# Substitutions in an antibody Fv against GlmS

The target was glutamine--fructose-6-phosphate aminotransferase (GlmS) from *Sulfurisphaera tokodaii*.

Target sequence: VIEEIKNAERVIVIGAGTSYHAGLYFSIELNRLGINSLPVIASEYYNVRSKKGDLVFAISQSGETIDVLQGIRMMRNSGAKIISLTNVIESAIARESDYKIYMRAGPEIGVAATKTFTTQLASILFILSVLKKENLKKMEK

Starting Fv, with heavy chain (HC) and light chain (LC) each numbered sequentially: VH: QLQLQESGPGLVKPSETLTLTCTVSGGSISSRSYYWVWIRQPPGKGLEWIGHISYSGRTYYNPSLKSRVTVSVDTSKNQFSLKLNSVAATDTALYYCARTFWGDLGSAFDIWGQGTLVTVSS VL: QSALTQPASVSGSPGQSITISCTGTSSDVGSYNLVSWYQQHPGKAPELMIYKVSNRPSGVSDRFSGSKSGNTASLTISGLQAEDEADYYCSSYTSDYTWVFGGGTKLTVL

The predicted pose of the binder on its target:
Amino acid sequence: VIEEIKNAERVIVIGAGTSYHAGLYFSIELNRLGINSLPVIASEYYNVRSKKGDLVFAISQSGETIDVLQGIRMMRNSGAKIISLTNVIESAIARESDYKIYMRAGPEIGVAATKTFTTQLASILFILSVLKKENLKKMEK
Amino acid sequence: QLQLQESGPGLVKPSETLTLTCTVSGGSISSRSYYWVWIRQPPGKGLEWIGHISYSGRTYYNPSLKSRVTVSVDTSKNQFSLKLNSVAATDTALYYCARTFWGDLGSAFDIWGQGTLVTVSS
Amino acid sequence: QSALTQPASVSGSPGQSITISCTGTSSDVGSYNLVSWYQQHPGKAPELMIYKVSNRPSGVSDRFSGSKSGNTASLTISGLQAEDEADYYCSSYTSDYTWVFGGGTKLTVL
């Protein structure tokens, strides 16, 4: 996953509601690291022209967010690769993704809506910490 | 707290156009978290999804009705509307407007109007 | 014709558990965790009982539960009460970006 983010020509981050806000934060921090990134409100996915070389980072707690699912299908058909961040194994979004990140790996996931946003942010912060660490290694070289 | 109210004629002649309006109160039709839906129920029969529309006017329709149906939104009046062309007796039904929550927590029809009966008769 | 198959009727005695099935295809129930269930009492609008296969909205009794296996979703009502007598509809999202309903099931409480 980290290598895909680093090698992408552009990272498109798509989500709805609170997942969009988590994605907006991620996109801002990616741009600060020199990674070209575009945050997308899922309901407006059809305004975005994707292409081969794009990486789509799809954020959906349920893995069943319809606008996200429609967006990743369109972007995949245009040649983009899809990474999903979801809490549900075998959800529709996870099944249609090339790479999958699961926020919780427990068997009985019963999470209140407010905990969903915190879990998304924690996963995003972890990814960013690894990317920042690799940037420091490059500079030391 | 949010309520939906259907309005329109109870009787429409065959081959004419049925127009219904749903007024949203206690909330805004402009929210990106919701889509606005028309569903009908012929007398003594089950539910049929007609179509839905977002705040921005994006629509999806039941394929069996797509050639005859238009759903529209008027944000200034906090209303959305159904237009069904070339009606026949088989279009006699109780017509509901409803709200679909639409987002990360899934999607379903969570708020329904009371329904309005439309009879197609000559 | 409904796209989802439900039994026309089911019955049970007070205190029993009953299950209503909703069978679709791999293009709807089988592909999406977007099955919902609606209760409709005579002369009234439907009410959402279950969404996302197994989630209860606020205010719905925990006697109502939902599940899915393959192309079939199920609504289970435990501790059956007279007020549960109603028509029940399932609904699913489809790969064609549409929604479909089951034909409905009349629940009779004996």

Every structure and binding outcome here came from computation rather than measurement.

## Variant 1: HC Ser54Tyr/Trp102Tyr

HC Ser54Tyr/Trp102Tyr yielded a binder predicted to grip the target far more firmly than the starting design, which could not be placed reliably on it.

HC Tyr54, in CDR-H2, now lay against target Ser43 and Glu44 and hydrogen-bonded to both. HC Tyr102, in CDR-H3, rested on target Ile66 and Asp67. Tyrosine carries its hydroxyl much farther out than serine and is less bulky than tryptophan, so reach at one site and fit at the other may have helped. Their shares could not be separated here, and the pair became the baseline.

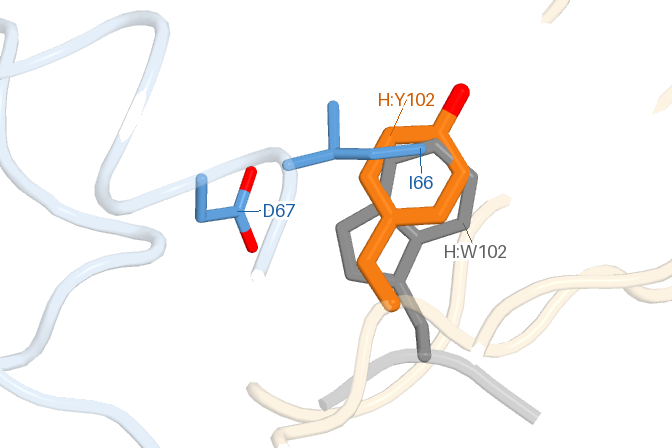
HC Trp102Tyr beside target Ile66 and Asp67, with the old side chain in gray, the new one in orange and target residues in blue. Dashes in these pictures mark polar contacts in a single prediction; the discussion ignores those that don't recur across predictions.

## Variant 2: HC Phe101Asp/Leu105Ser and LC Asn33Lys

Predicted affinity after HC Phe101Asp/Leu105Ser and LC Asn33Lys stood far below that of the baseline.

In the baseline, HC Phe101 had no lasting contact and HC Leu105 only grazed target Gln61. LC Asn33, in CDR-L1, was more involved, lying against target Glu64 and forming a backbone hydrogen bond to it. The variant had no dependable binding orientation, so its new contacts could not be assessed, and it was dropped.

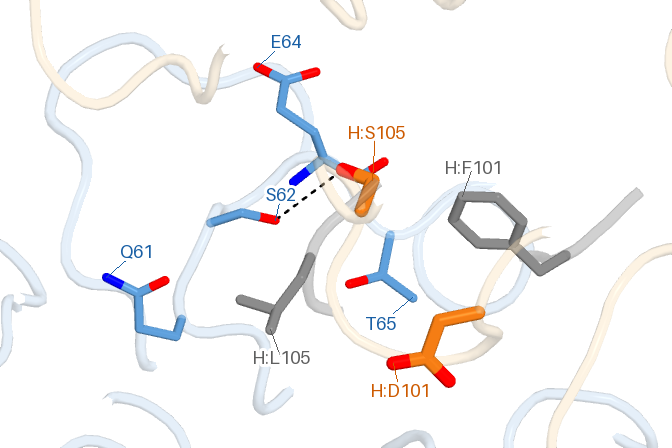
HC Phe101Asp/Leu105Ser with target Gln61, Ser62, Glu64 and Thr65.

## Variant 3: HC Ser33Asn/Phe101Asp/Leu105Ser

HC Ser33Asn/Phe101Asp/Leu105Ser was predicted to roughly preserve the baseline's affinity.

None of the new residues engaged the target. HC Tyr102 gained main-chain hydrogen bonds with target Ile66 and Asp67, while HC Asp104 lost its bonds to target Ser60 and Gln61. The baseline stayed.

Since HC Phe101Asp/Leu105Ser was tolerated here, LC Asn33Lys became the likeliest cause of the loss in variant 2. Lysine near a glutamate looks attractive, but opposite charges help only if the geometry accommodates them.

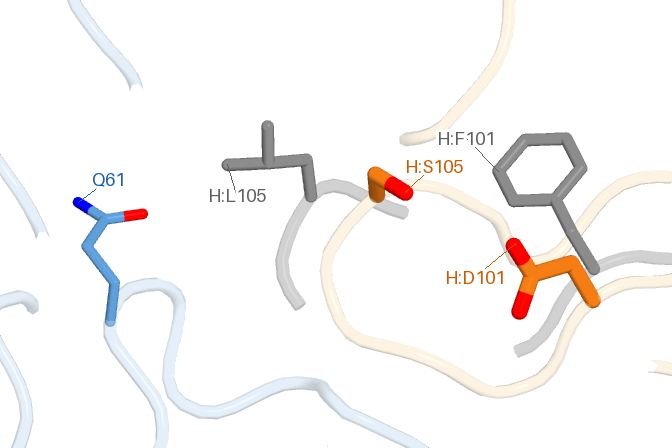
HC Phe101Asp/Leu105Ser with target Gln61.

## Variant 4: HC Phe101Asp/Leu105Ser and LC Thr94Ala/Ser95Gly/Asp96Ser

With HC Phe101Asp/Leu105Ser and LC Thr94Ala/Ser95Gly/Asp96Ser, the computed outcome was a binder likely tighter than the baseline.

The substituted residues did little directly. In CDR-L3, LC position 95 lost a faint contact with target Arg73, and LC Ser96 now brushed target Gln70 and Arg73. Next door, LC Tyr97 settled against target Ile66. HC Tyr102 exchanged packing on target Asp67 for a main-chain hydrogen bond, and HC Asp104 bonded to target Ser62 in place of Ser19 and Ser60.

Smaller side chains may have let the loops seat their neighbours better, though no single substitution could be credited. All five entered the baseline.

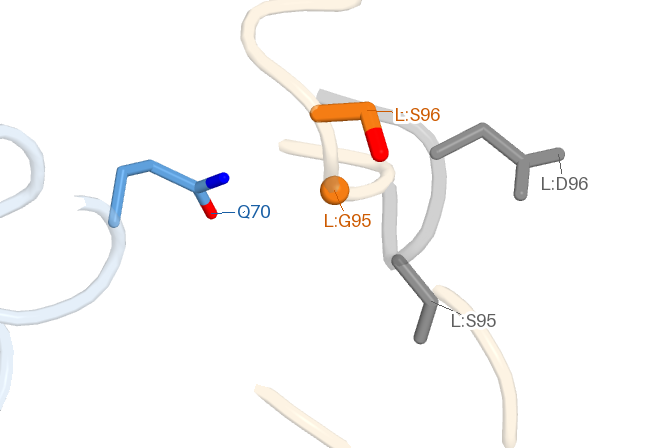
LC Ser95Gly/Asp96Ser with target Gln70.

## Variant 5: HC His52Asn

As a result of HC His52Asn, predicted affinity was neither appreciably gained nor lost.

Neither side chain at this CDR-H2 position held a contact with the target, which probably explained the tolerance. Elsewhere, HC Arg32 came against target Glu44, and HC Asp104 traded hydrogen bonds to target Gln61 and Ser62 for bonding to Ser19. The baseline kept histidine.

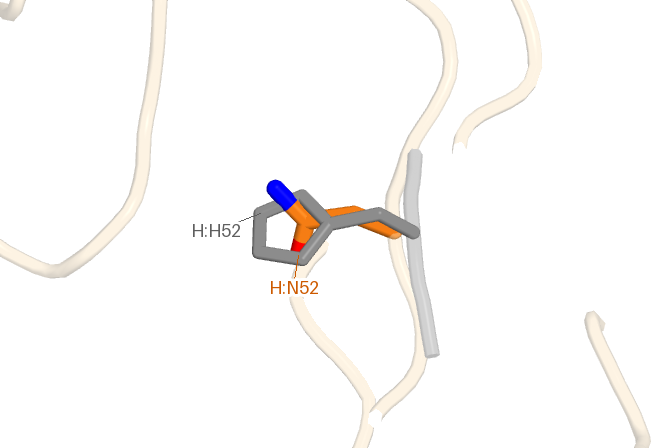
HC His52Asn, with no target residue near enough to draw.

## Variant 6: HC Ser33Thr/Tyr60Asn/Ser105Thr

In the prediction, HC Ser33Thr/Tyr60Asn/Ser105Thr appeared neutral relative to the baseline.

HC Tyr60 had only skimmed target Tyr45, and the shorter asparagine gave up that contact, suggesting that the ring had contributed little. HC positions 33 and 105 stayed out of contact, while HC Asp104 shifted a hydrogen bond from target Ser62 to Ser19. The variant was not adopted.

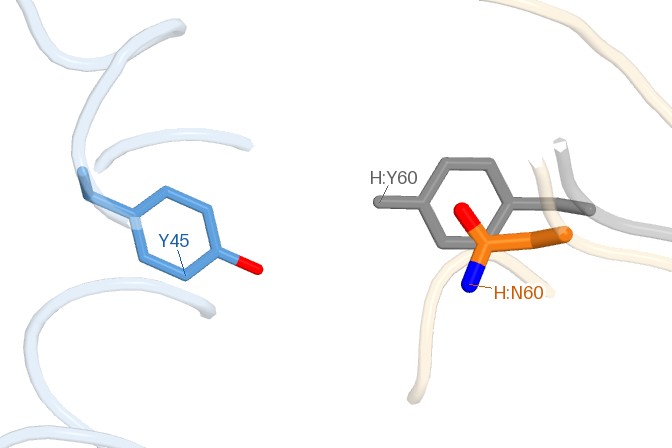
HC Tyr60Asn with target Tyr45.

## Variant 7: HC Gly103Ser

HC Gly103Ser gave a binder expected to hold the target about as firmly as the baseline.

The glycine had lightly touched target Ala16 and Thr65, whereas serine sat more fully against Ala16. HC Asp104 gained packing and a hydrogen bond with target Ser60, but HC Tyr102 swapped its main-chain bond to target Asp67 for packing. These gains and losses may have cancelled, and glycine stayed.

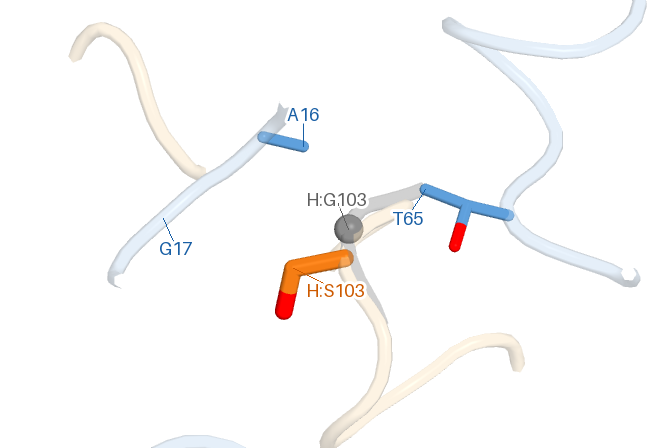
HC Gly103Ser with target Ala16, Gly17 and Thr65.

## Variant 8: HC Arg32Leu/Asp104Gln and LC Asn33Tyr

Modelled affinity after HC Arg32Leu/Asp104Gln and LC Asn33Tyr fell below that of the baseline.

HC Leu32 kept arginine's packing against target Ile41 and its backbone hydrogen bond to Ser43, and LC Tyr33 kept the contacts with target Glu64. HC position 104 changed more. Aspartate had bonded to the backbone of target Gln61 and Ser62 and the side chains of Ser62 and Thr65, but glutamine turned to target Thr18 and Ser19. Some contacts of HC Tyr35 and Tyr102 with target Asp67, and of HC Tyr54 with target Glu44, also disappeared.

Backbone NH groups and hydroxyls suit a carboxylate, so losing the acid was a plausible cause, though it was not tested alone. The baseline was retained.

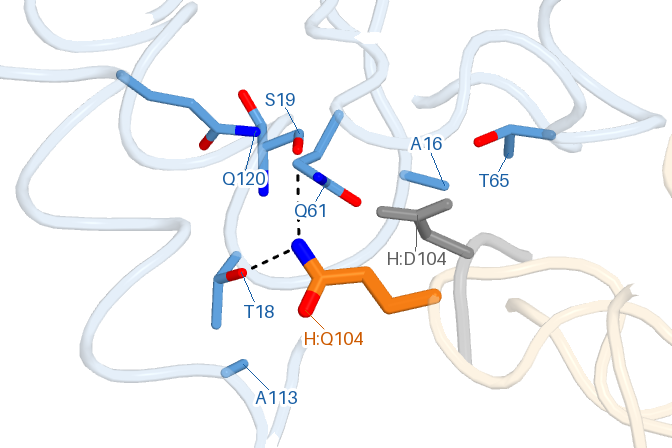
HC Asp104Gln with target residues including Thr18, Ser19, Gln61 and Thr65.

## Variant 9: HC Ser33Thr/Tyr60Asn/Asp104Glu

Compared with the baseline, HC Ser33Thr/Tyr60Asn/Asp104Glu was predicted to enhance affinity slightly.

HC Glu104 kept the charge and the hydrogen bonds to target Thr65 and the Gln61 backbone. It lost those to target Ser62, but its longer side chain lay along Ser60 and Gln61. HC Arg32 also gained a salt bridge with target Glu44.

HC Thr33 and Asn60 made no persistent contact and had been part of the neutral variant 6. That pointed toward the glutamate without isolating it. All three substitutions were carried forward.

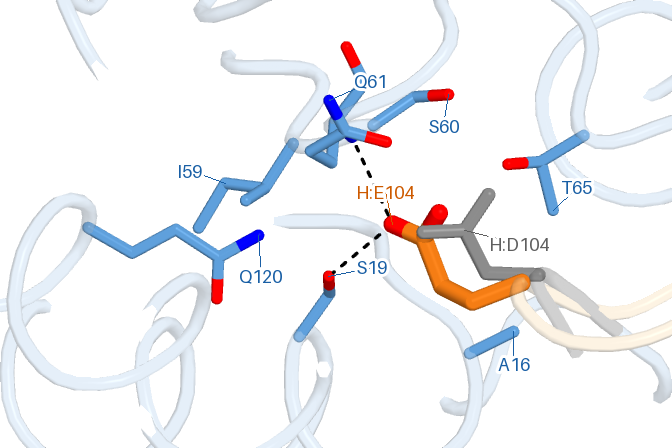
HC Asp104Glu with target residues including Ser60, Gln61 and Thr65.

## Variant 10: HC Arg58Ile/Glu104Phe

HC Arg58Ile/Glu104Phe came out of the computation as a binder likely far looser than the baseline.

HC Arg58, in CDR-H2, had hydrogen-bonded to the backbone of target Ser43 and leaned on Tyr46. HC Glu104 had bonded to target Gln61 and Thr65. Neither hydrophobic replacement can form such side-chain bonds, and the Fv could no longer be positioned with confidence. Lost polar contacts or a bulky ring in a polar site could have been responsible. Both substitutions were discarded.

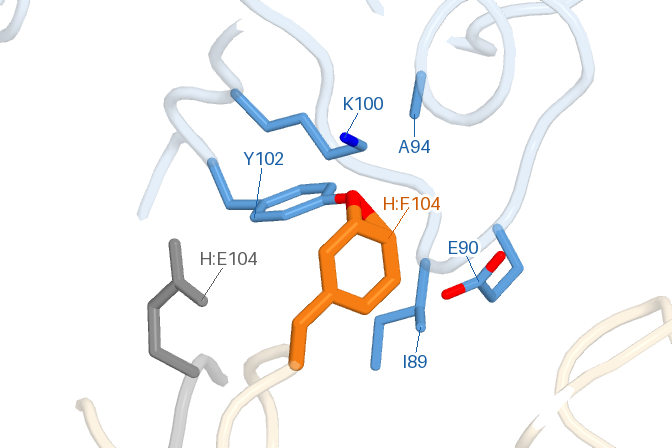
HC Glu104Phe, with the previous binder superimposed on the new pose, near target Ile89, Glu90, Ala94, Lys100 and Tyr102.

## Variant 11: HC Tyr54Asn

As a result of HC Tyr54Asn, a little predicted affinity was lost relative to the baseline.

Asparagine kept none of tyrosine's contacts with target Ser43 and Glu44, presumably because it was too short. HC Arg32 and Arg58 lost their hydrogen bonds to target Ser43, and HC Tyr35 its packing against target Asp67. However, HC Tyr55 took over hydrogen bonding to target Ser43 and Glu44, which may have kept the penalty small. HC Tyr54 remained in the baseline.

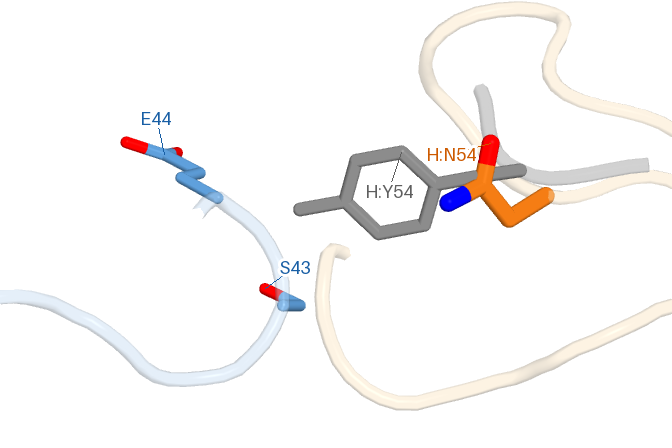
HC Tyr54Asn with target Ser43 and Glu44.

## Variant 12: HC Gly103Ser/Glu104Asp

According to the modelling, HC Gly103Ser/Glu104Asp appeared to leave binding about level with the baseline.

HC Ser103, like glycine, only brushed target Ala16 and Thr65. HC Asp104 maintained glutamate's contacts and added hydrogen bonds to target Ser60 and Ser62, while HC Tyr102 again exchanged its main-chain bond with target Asp67 for packing. Either acid thus seemed to suit this site, and extra hydrogen bonds did not guarantee a predicted gain. The baseline was unchanged.

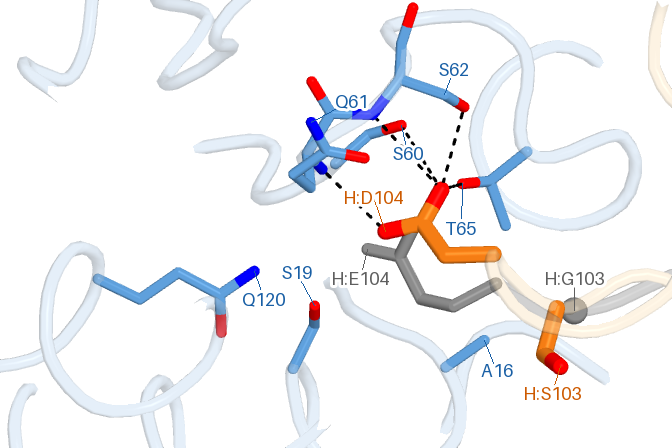
HC Gly103Ser/Glu104Asp with target residues including Ala16, Ser60, Gln61, Ser62 and Thr65.

## Variant 13: HC Ser107Val/Ala108Tyr/Ile111Tyr

HC Ser107Val/Ala108Tyr/Ile111Tyr was predicted to keep affinity near that of the baseline.

In CDR-H3, HC Tyr108 reached target Ile66, which alanine had not. HC Val107 lost serine's marginal contacts with target Glu64 and Ile66, and HC position 111 remained uninvolved. The salt bridge from HC Arg32 to target Glu44 was also lost. Other binder residues already surrounded target Ile66, so another ring may have had little to add. These substitutions were not kept.

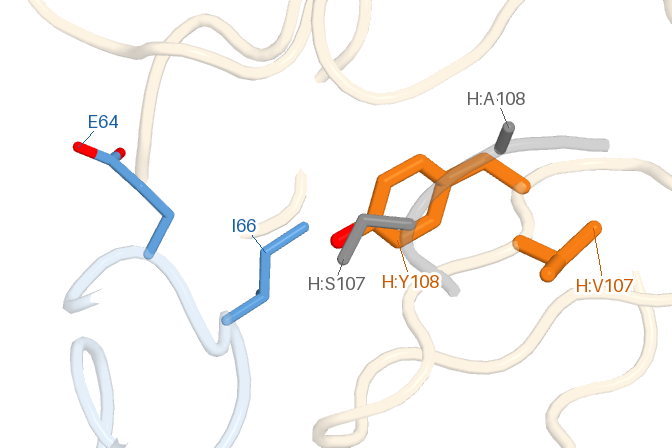
HC Ser107Val/Ala108Tyr with target Glu64 and Ile66.

## Variant 14: LC Ser96Asp

For LC Ser96Asp, the predicted outcome was a binder likely on par with the baseline.

Serine had grazed target Gln70 and Arg73, while aspartate grazed only Gln70 and formed no salt bridge with the arginine. This neutral reversal suggested that LC Asp96Ser had not driven the gain in variant 4 by itself. Serine was retained.

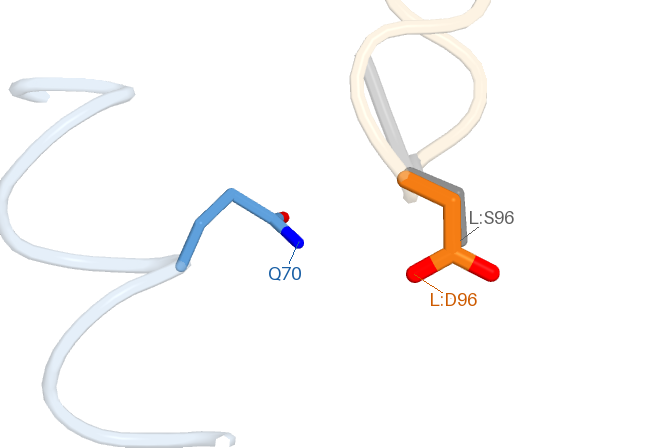
LC Ser96Asp with target Gln70.

## The final design

Variant 9 was the best overall and was predicted to bind far better than the start, with moderate confidence in its modelled interface. It carried HC Ser33Thr/Ser54Tyr/Tyr60Asn/Phe101Asp/Trp102Tyr/Asp104Glu/Leu105Ser and LC Thr94Ala/Ser95Gly/Asp96Ser.

Final sequence: VH: QLQLQESGPGLVKPSETLTLTCTVSGGSISSRTYYWVWIRQPPGKGLEWIGHIYYSGRTNYNPSLKSRVTVSVDTSKNQFSLKLNSVAATDTALYYCARTDYGESGSAFDIWGQGTLVTVSS VL: QSALTQPASVSGSPGQSITISCTGTSSDVGSYNLVSWYQQHPGKAPELMIYKVSNRPSGVSDRFSGSKSGNTASLTISGLQAEDEADYYCSSYAGSYTWVFGGGTKLTVL

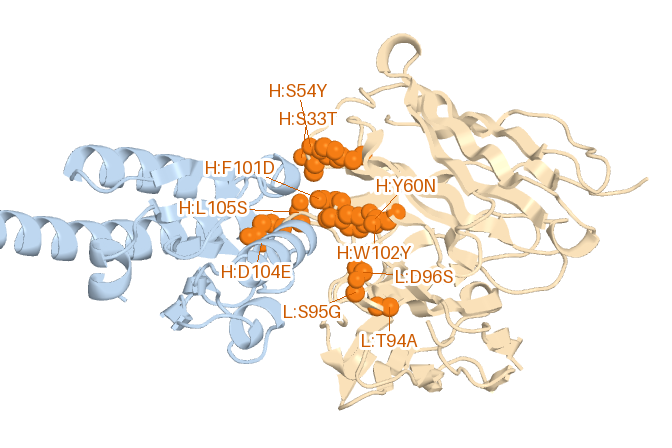
The whole final complex, with the target in pale blue, the binder in pale orange and side chains that differ from the start as orange spheres.

## What this target wants from a binder

The predictions favored aromatic and hydrophobic cover for target Ile66, supplied by HC Tyr102 and LC Leu34, Tyr93, Tyr97 and Trp99. Tyrosines also served the nearby polar residues: HC Tyr35 and LC Tyr97 bonded to target Asp67, LC Tyr93 to target Gln70, and LC Tyr32 to target Arg73. Most of these positions were never varied, so their importance was inferred from contacts.

At target Ser43 and Glu44, the favored arrangement was a tyrosine at HC 54, flanked by HC Arg32 and Arg58. The target stretch from Ser60 to Thr65 appeared to prefer an acid at HC 104, either glutamate or aspartate. LC Asn33 fitted against target Glu64, and small residues at LC 94 and 95 accompanied a predicted gain.

The predictions argued mildly against shortening HC Tyr54 to asparagine. On the evidence of combined substitutions, they also argued against lysine at LC 33, removing the acid at HC 104, and making HC 58 and 104 hydrophobic together.